# A helical minibinder for a bacterial thioesterase domain-containing protein

This site on a bacterial thioesterase domain-containing protein poses a problem of mixed chemistry. Its β-strands interleave nonpolar side chains with glutamines and histidines, and the bordering loops carry arginine and lysine. A binder has to cover the greasy patches without burying polar groups unpartnered.

Target sequence: MPKDILKSIFDKVNTDDTFSRRIGVKLIELLPGFARATLPITDETINIYQMAHGGAIFSVADQACEAAGNSYGEPAVALQQNIHFLAAGKSGDFLEATARVTHRSNRIGLIKFEVKNREGLLMAIGQQVIYFRKGENDKGSMKASSLKLLG

Starting 90-residue binder: GKVIPKSDEEWDDAVFNAVRDGIPISQAIDPSKMSQEDLQDFLHALILVHSEEFNGNLPKGGEIFEEAKEFAKSLTVDELKEQIRAIQAQ

Predicted starting complex, target first:
Amino acid sequence: MPKDILKSIFDKVNTDDTFSRRIGVKLIELLPGFARATLPITDETINIYQMAHGGAIFSVADQACEAAGNSYGEPAVALQQNIHFLAAGKSGDFLEATARVTHRSNRIGLIKFEVKNREGLLMAIGQQVIYFRKGENDKGSMKASSLKLLG
Amino acid sequence: GKVIPKSDEEWDDAVFNAVRDGIPISQAIDPSKMSQEDLQDFLHALILVHSEEFNGNLPKGGEIFEEAKEFAKSLTVDELKEQIRAIQAQ
Repeated sequence: MPKDILKSIFDKVNTDDTFSRRIGVKLIELLPGFARATLPITDETINIYQMAHGGAIFSVADQACEAAGNSYGEPAVALQQNIHFLAAGKSGDFLEATARVTHRSNRIGLIKFEVKNREGLLMAIGQQVIYFRKGENDKGSMKASSLKLLG
Repeated sequence: GKVIPKSDEEWDDAVFNAVRDGIPISQAIDPSKMSQEDLQDFLHALILVHSEEFNGNLPKGGEIFEEAKEFAKSLTVDELKEQIRAIQAQ
């Protein structure tokens, strides 16, 4: 994978994923088949019990998966995702998601992800099934109107 | 209606449009004219998306991924179409 395409994907995710940007999700590392994203938990991302919102935990994982799935330069979309919440978070926590494409066939991939806090506590785990575009005219392209990633 | 894809681009678009529109990918594509390789890929995806064992068993996700791929590769064109249409009928 040329470094120019990874840089382009990295910048596009951080610029154009406006929901994630609004709540503070940032993509901080992108390699072929691997991504890392972060999210500081604040009083704006807690639930009614003052714990880190499940949607916020999901969102940092989802951006990492989005970036990892698209990292090969082939536009990708999630077909299925699941998540297991393993530990509560709180305001002031700093979450880090890692996502890795662990299995890949011609059109289908499997991504596994983890979300941990600063101390290394496992907050969530899960997986996505993704579909990779095969059309030669679309390779190396990321079109906002052509991509819909599961949140 | 289901798309009968005539190229990689038409298959890609059918999947992406189904995801965009909230339509199950099982309902996006008519398999009647797909190549054996494309049928294998489509069935692989459908098995994973519809598998309760896959969704409830994170430790075995990779094993199930590979087993579904090998199962789809073991089938004839007619068997692939039969399996896909059975899923579409659910």

Every structure and outcome here came from computational prediction, not from experiment. Each candidate was built on the current lead, the best design up to that point, and compared with it. Residues discussed with numbers below 70 are the binder's, and higher ones are the target's.

## Helix 1 and the target's Arg107

Candidate 1 was W11F+Q27E+E37D. Binder Trp11 in helix 1 rested against target Arg107 and Tyr131, Gln27 had no steady partner, and Glu37 grazed Asn106. The set was computed to be strongly favorable and became the current lead. Phe11 kept the tryptophan's partners, while Glu27 and Asp37 made no lasting contact. Elsewhere, His44 reached Ile108 and Lys69 reached Ser105, though Asp8 and Asp12 lost salt bridges to Arg107 and Arg133, respectively. The smaller ring may have let the helices settle better, but no mutation was isolated.

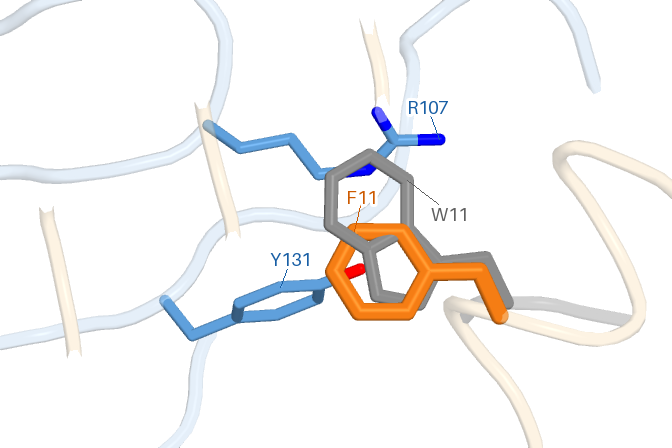
W11F beside target Arg107 and Tyr131, with the old side chain gray, the new one orange and target residues blue. Each close-up shows one of several predicted models, with close polar atoms joined by dashes; only those that persist from model to model count as bonds in the text.

## Helix 4 and its neighbors on the strands

Candidate 2, L58F+G61Y, altered helix 4. Leu58 lay on target His84 and Ile125 through Gln127, with a backbone hydrogen bond to Lys112, and Gly61 skimmed Leu110, Lys112 and Gln127. The pair was computed to be strongly unfavorable. Phe58 lost Gln127 and the Lys112 bond, Tyr61 leaned on Gln127, and the hydrogen bonds from Phe54 to Gln127 and Asp41 to Asn106 disappeared. The rings probably crowded a closely fitted helix.

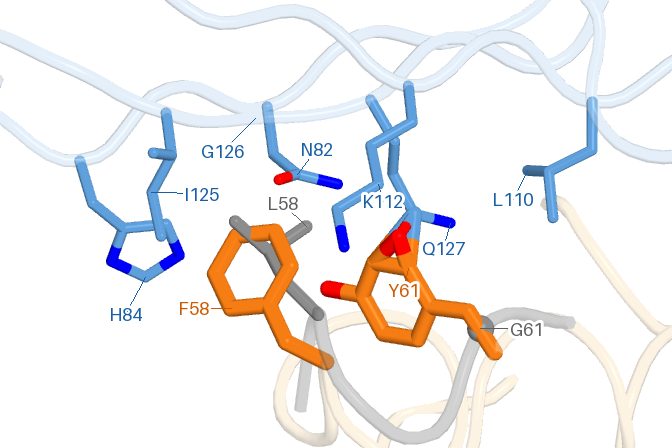
L58F+G61Y near target His84, Lys112 and Gln127.

In candidate 3, D13A+F16N+L58F, the same leucine changed along with Asp13, which formed a salt bridge to target Arg133, and Phe16, which covered Pro75 through Val77, Tyr131, Arg133 and Leu149. The computed effect was highly unfavorable. Ala13 lost the bridge, Asn16 only brushed Val77 and Arg133, and Phe58 gave up His84 and the Lys112 bond. A small amide is a poor cover for a broad nonpolar patch, though any of these mutations could have contributed.

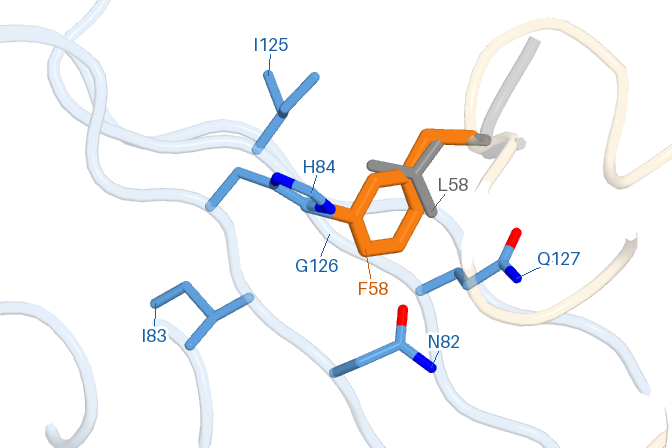
L58F among target His84, Ile125, Gly126 and Gln127.

Candidate 4, D37E+G61S, replaced an aspartate without a steady partner and the glycine that skimmed the strands. It was computed to be favorable and took over as the current lead. Glu37, the starting residue restored, still had no lasting contact, but Ser61 hydrogen-bonded to target Lys112 and Gln127. A hydroxyl small enough to fit between these polar side chains is the likelier explanation.

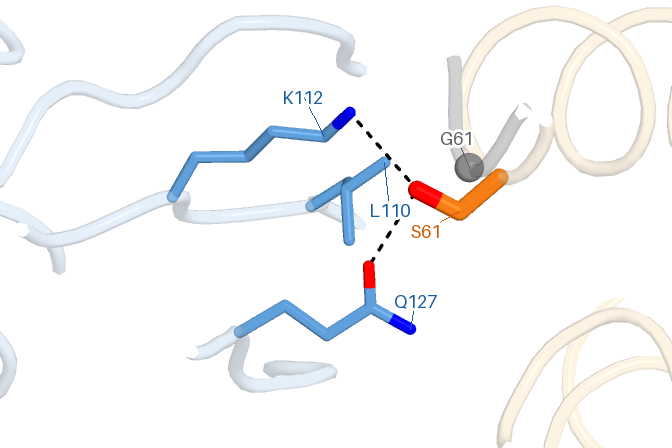
G61S with target Leu110, Lys112 and Gln127.

Candidate 5 combined V15I+F54V+L58I. Val15 touched target Tyr131, Leu58 held its place by His84, and Phe54 in helix 3 covered Leu110 and Val129 while its backbone bonded to Gln127. Together they were computed to be strongly unfavorable. Ile15 kept Tyr131 and Ile58 traded His84 for packing against Lys112, but Val54 retained only the backbone bond. Valine was probably too short to cover the nonpolar pair.

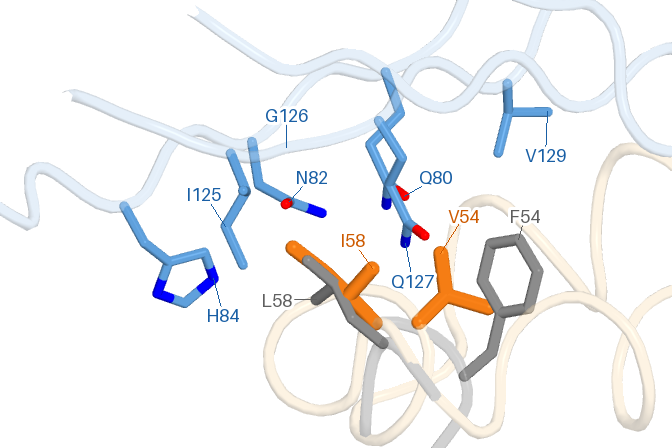
F54V+L58I over target His84, Gln127 and Val129.

Candidate 6, I25W+L58Q, changed a loop isoleucine resting on target Leu79 and the leucine spanning His84 to Gln127. This was computed to be very unfavorable. Trp25 still met Leu79, but Gln58 let go of His84 and Ile125, and helix 1 lost contacts with Arg107, Arg133 and Lys134. Either polarity at 58 or bulk at 25 may have disturbed the fit.

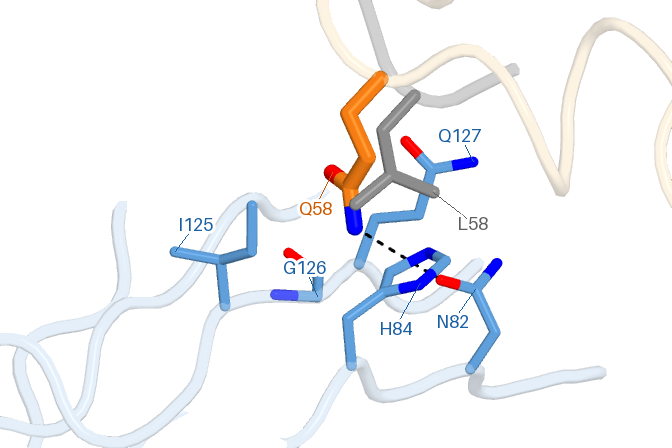
L58Q facing target His84, Ile125 and Gln127.

Candidate 7 was N17D+L58I, where Asn17 had grazed target Leu149 and Leu58 had packed on the strands. The pair was computed to be roughly neutral, and the current lead stayed. Asp17 made no steady contact, while Ile58 lay against Lys112 and Ile125 through Gln127 and kept the backbone bond. A similarly sized aliphatic residue thus seemed acceptable, which points to F54V or V15I as the trouble in candidate 5.

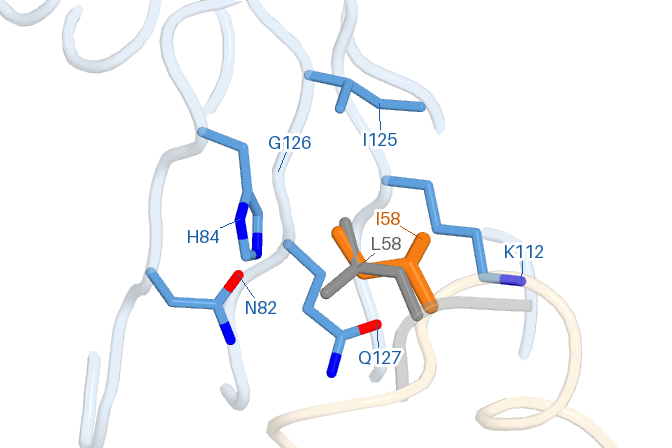
L58I beside target Lys112, Ile125 and Gln127.

Candidate 8, F65Q+E66R, moved along helix 4. Phe65 spread across target His103, Arg104 and Ile108 through Leu110, and Glu66 leaned on His103. The computed outcome was strongly unfavorable. Gln65 held only His103, which Arg66 scarcely reached. Uncovering Ile108 and Leu110 probably mattered, and a positive charge beside this basic stretch may have added to the cost.

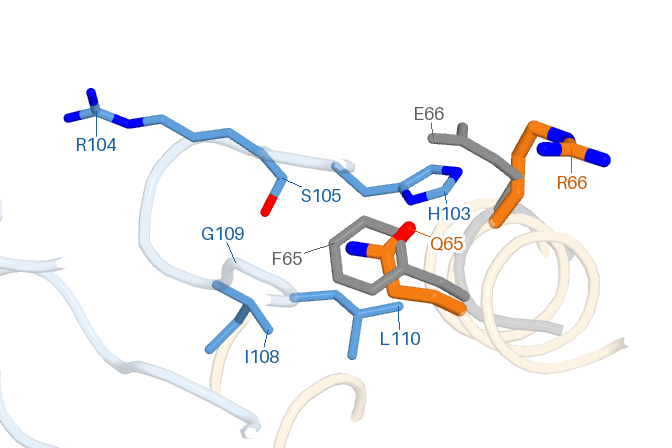
F65Q+E66R near target His103, Ile108 and Leu110.

In candidate 9, D8S+F54Y, Asp8 had been in marginal contact with target Arg107, while Phe54 had covered Leu110 and Val129. The mutations were computed to be unfavorable. Ser8 remained peripheral, and Tyr54 packed against Leu110, Gln127 and Val129 but lost the backbone bond to Gln127. The added hydroxyl may have nudged the ring and its backbone out of position.

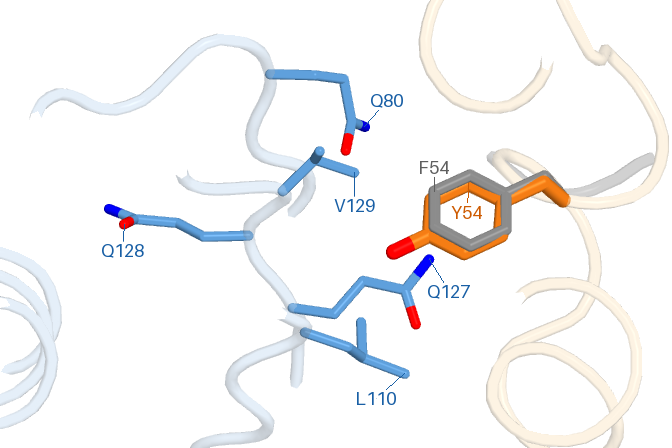
F54Y with target Leu110, Gln127 and Val129.

Candidate 10, D38G+S61H, replaced Asp38 in helix 2, salt-bridged to target Arg107, and Ser61, bonded to Lys112 and Gln127. It was computed to be strongly unfavorable. Gly38 lost the bridge, although Glu37 picked one up. His61 merely rested on Gln127, and Phe54 lost its backbone bond, as it had with Tyr61. Position 61 appeared too cramped for a ring, and glycine may also have weakened helix 2.

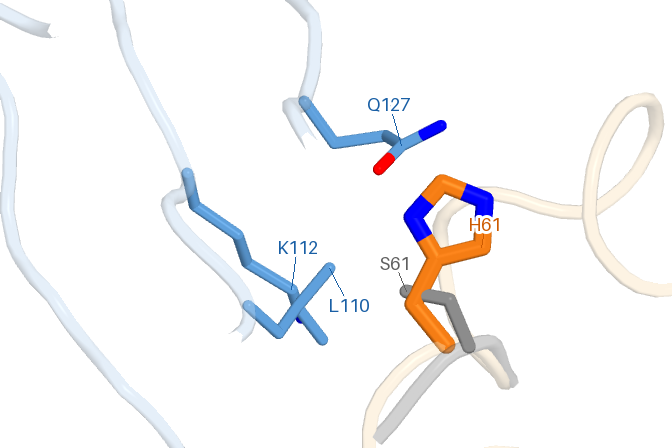
S61H near target Leu110, Lys112 and Gln127.

## The Tyr131 and Ile108 patches

Candidate 11 was F16L+D41M. Phe16 covered target Pro75 through Val77, Tyr131 and Arg133, while Asp41 hydrogen-bonded to Asn106 and formed a salt bridge with Arg107. The pair was computed to be highly unfavorable. No reliable binding mode emerged, so new contacts could not be read. Leucine offers less surface than phenylalanine, and methionine cannot pair with a charge, so both may have contributed.

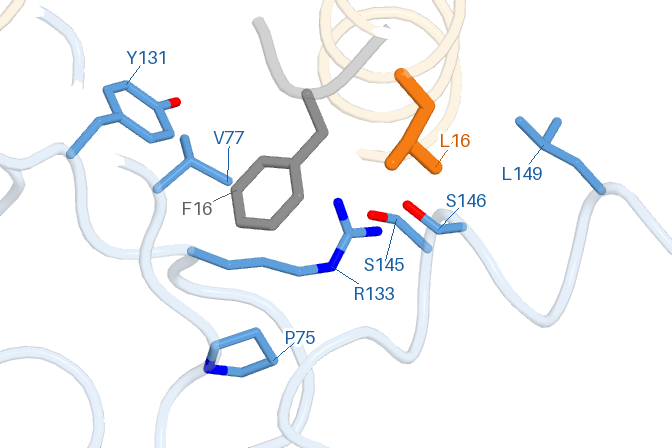
F16L, overlaid on the earlier design's pose, near target Val77, Tyr131 and Arg133.

Candidate 12, F11Y+F65M, changed the ring against target Arg107 and Tyr131 and the ring spanning His103 to Leu110. Its computed effect was strongly unfavorable. Both new residues kept the old partners, Asp12 lost a bond to the Gly135 backbone, and Asp8 gained a salt bridge to Lys134. The contacts do not explain so large a loss, though flexible methionine may fit less snugly than a flat ring.

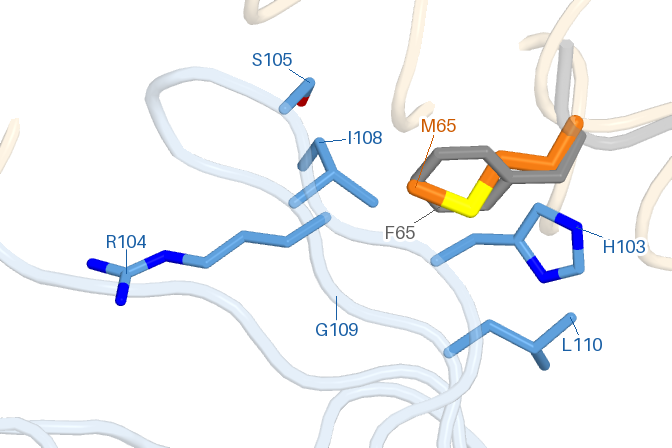
F65M over target His103, Arg104, Ile108 and Leu110.

Candidate 13 carried R20P+A45H+F65D. Arg20 touched target Leu149, while Ala45 and Phe65 both met Ile108. The trio was computed to be very unfavorable, and the binder could not be placed with confidence. Proline can break a helix, histidine needs more room than alanine, and aspartate would put charge on a nonpolar patch, so each was a plausible cause.

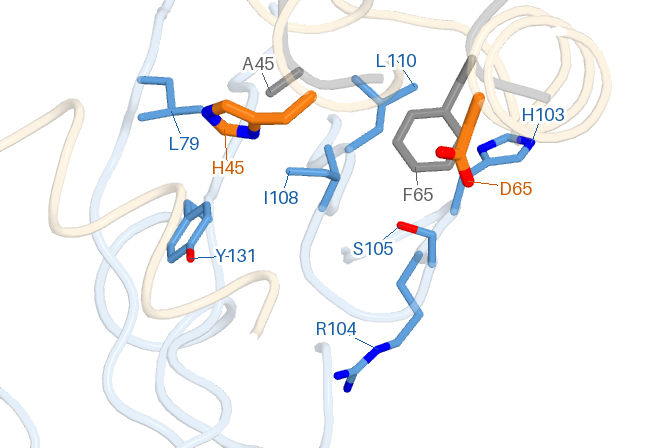
A45H+F65D, overlaid on the earlier design's pose, around target Ile108 and Leu110.

In candidate 14, D41L+L48Q+E66Q, Asp41 had engaged target Asn106 and Arg107, Leu48 had grazed Gln80, Ile108 and Val129, and Glu66 had rested on His103. The set was computed to be strongly unfavorable. The binder shifted, with Leu41 touching Arg107 without polar bonds, Gln48 meeting Val129 and Gln66 hardly reaching His103. Helix 1 also lost contacts, suggesting that the carboxylate at 41 may have helped set the binder's position.

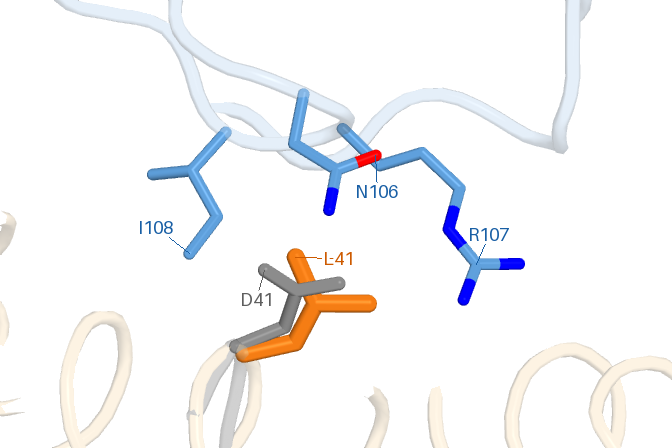
D41L by target Asn106, Arg107 and Ile108, with the old binder overlaid on the new pose.

Candidate 15, F16L+F65L+E66Q, replaced the rings on the target's Tyr131 and Ile108 patches and the glutamate beside His103. Computed to be highly unfavorable, it yielded no dependable pose. Both leucines preserved nonpolar character, so ring size and shape probably mattered too, although E66Q was not tested separately.

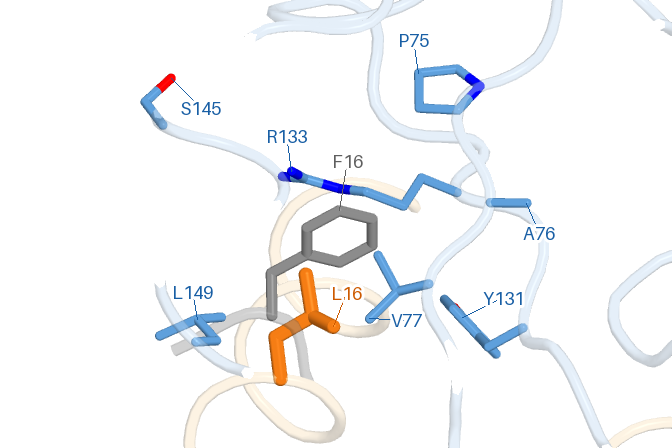
F16L near target Pro75, Val77, Tyr131 and Arg133.

## The Leu79 strand and the periphery

Candidate 16 was V49L+K69D. Val49 in helix 2 made a backbone hydrogen bond to target Gln80, and Lys69 lay against Ser105. The pair was computed to be favorable and became the current lead. Leu49 packed against Leu79 and Gln80 in place of that bond, while Asp69 only brushed Ser105, which His44 and Phe65 now engaged. Leucine's longer reach may have filled a gap, and the charge reversal may have suited the basic loop.

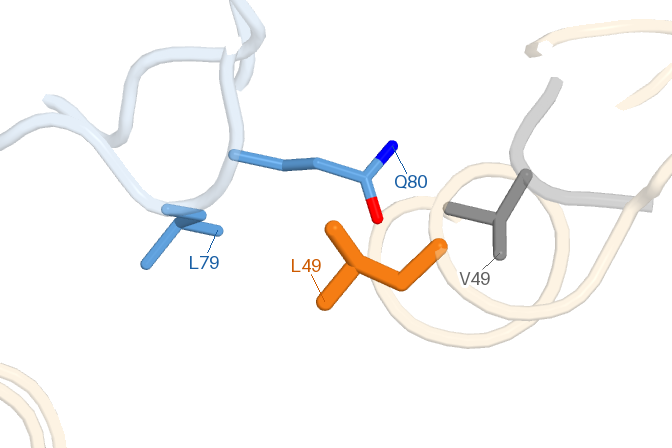
V49L against target Leu79 and Gln80.

Candidate 17, K6L+R20L, replaced loop residue Lys6 and helix 1 residue Arg20, neither in steady contact with the target. The computed result was strongly unfavorable. Neither leucine found a partner, and Asp8 gained a salt bridge to Arg107, so the contacts leave the loss unexplained. The mutations may have affected the binder's own fold.

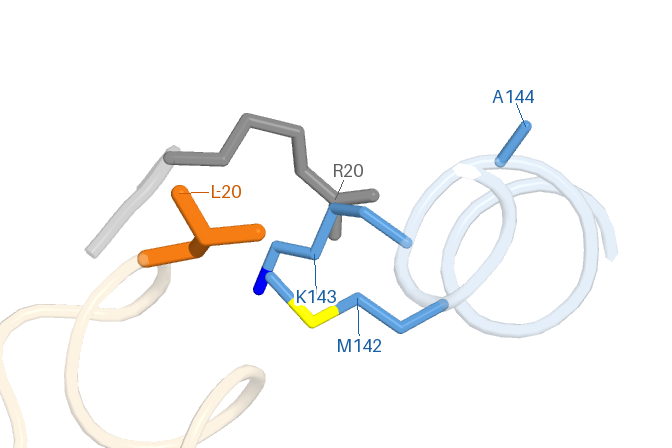
R20L with target Met142, Lys143 and Ala144.

## The complete interface

Candidate 16 was the best design overall, carrying W11F+Q27E+V49L+G61S+K69D relative to the start. It was computed to be far more favorable than the starting binder, with a confidently predicted interface.

Final sequence: GKVIPKSDEEFDDAVFNAVRDGIPISEAIDPSKMSQEDLQDFLHALILLHSEEFNGNLPKSGEIFEEADEFAKSLTVDELKEQIRAIQAQ

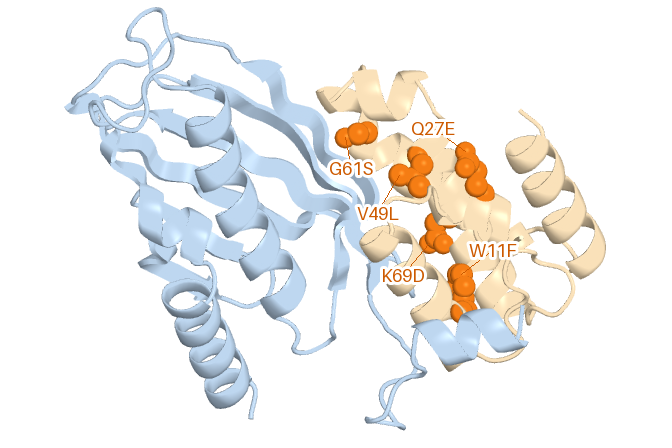
The final complex, with the target pale blue, the binder pale orange and side chains that differ from the start as orange spheres.

The predictions favor phenylalanines at binder position 16 on the target's Val77 and Tyr131, at 54 on Leu110 and Val129, and at 65 on the stretch from His103 to Leu110, with another at 11 beside Arg107. They favor leucine at 49 against Leu79, leucine or isoleucine at 58, and a small hydrogen-bonding serine at 61 between Lys112 and Gln127. Carboxylates at 12, 13, 38 and 41 complement the target's Arg107 and Arg133.

They disfavor shrinking or adding polarity to those phenylalanines, placing rings at 58 or 61, removing the acids facing the arginines, and swapping peripheral charges for leucine. Because mutations always came in groups, each preference for a single position remains an inference.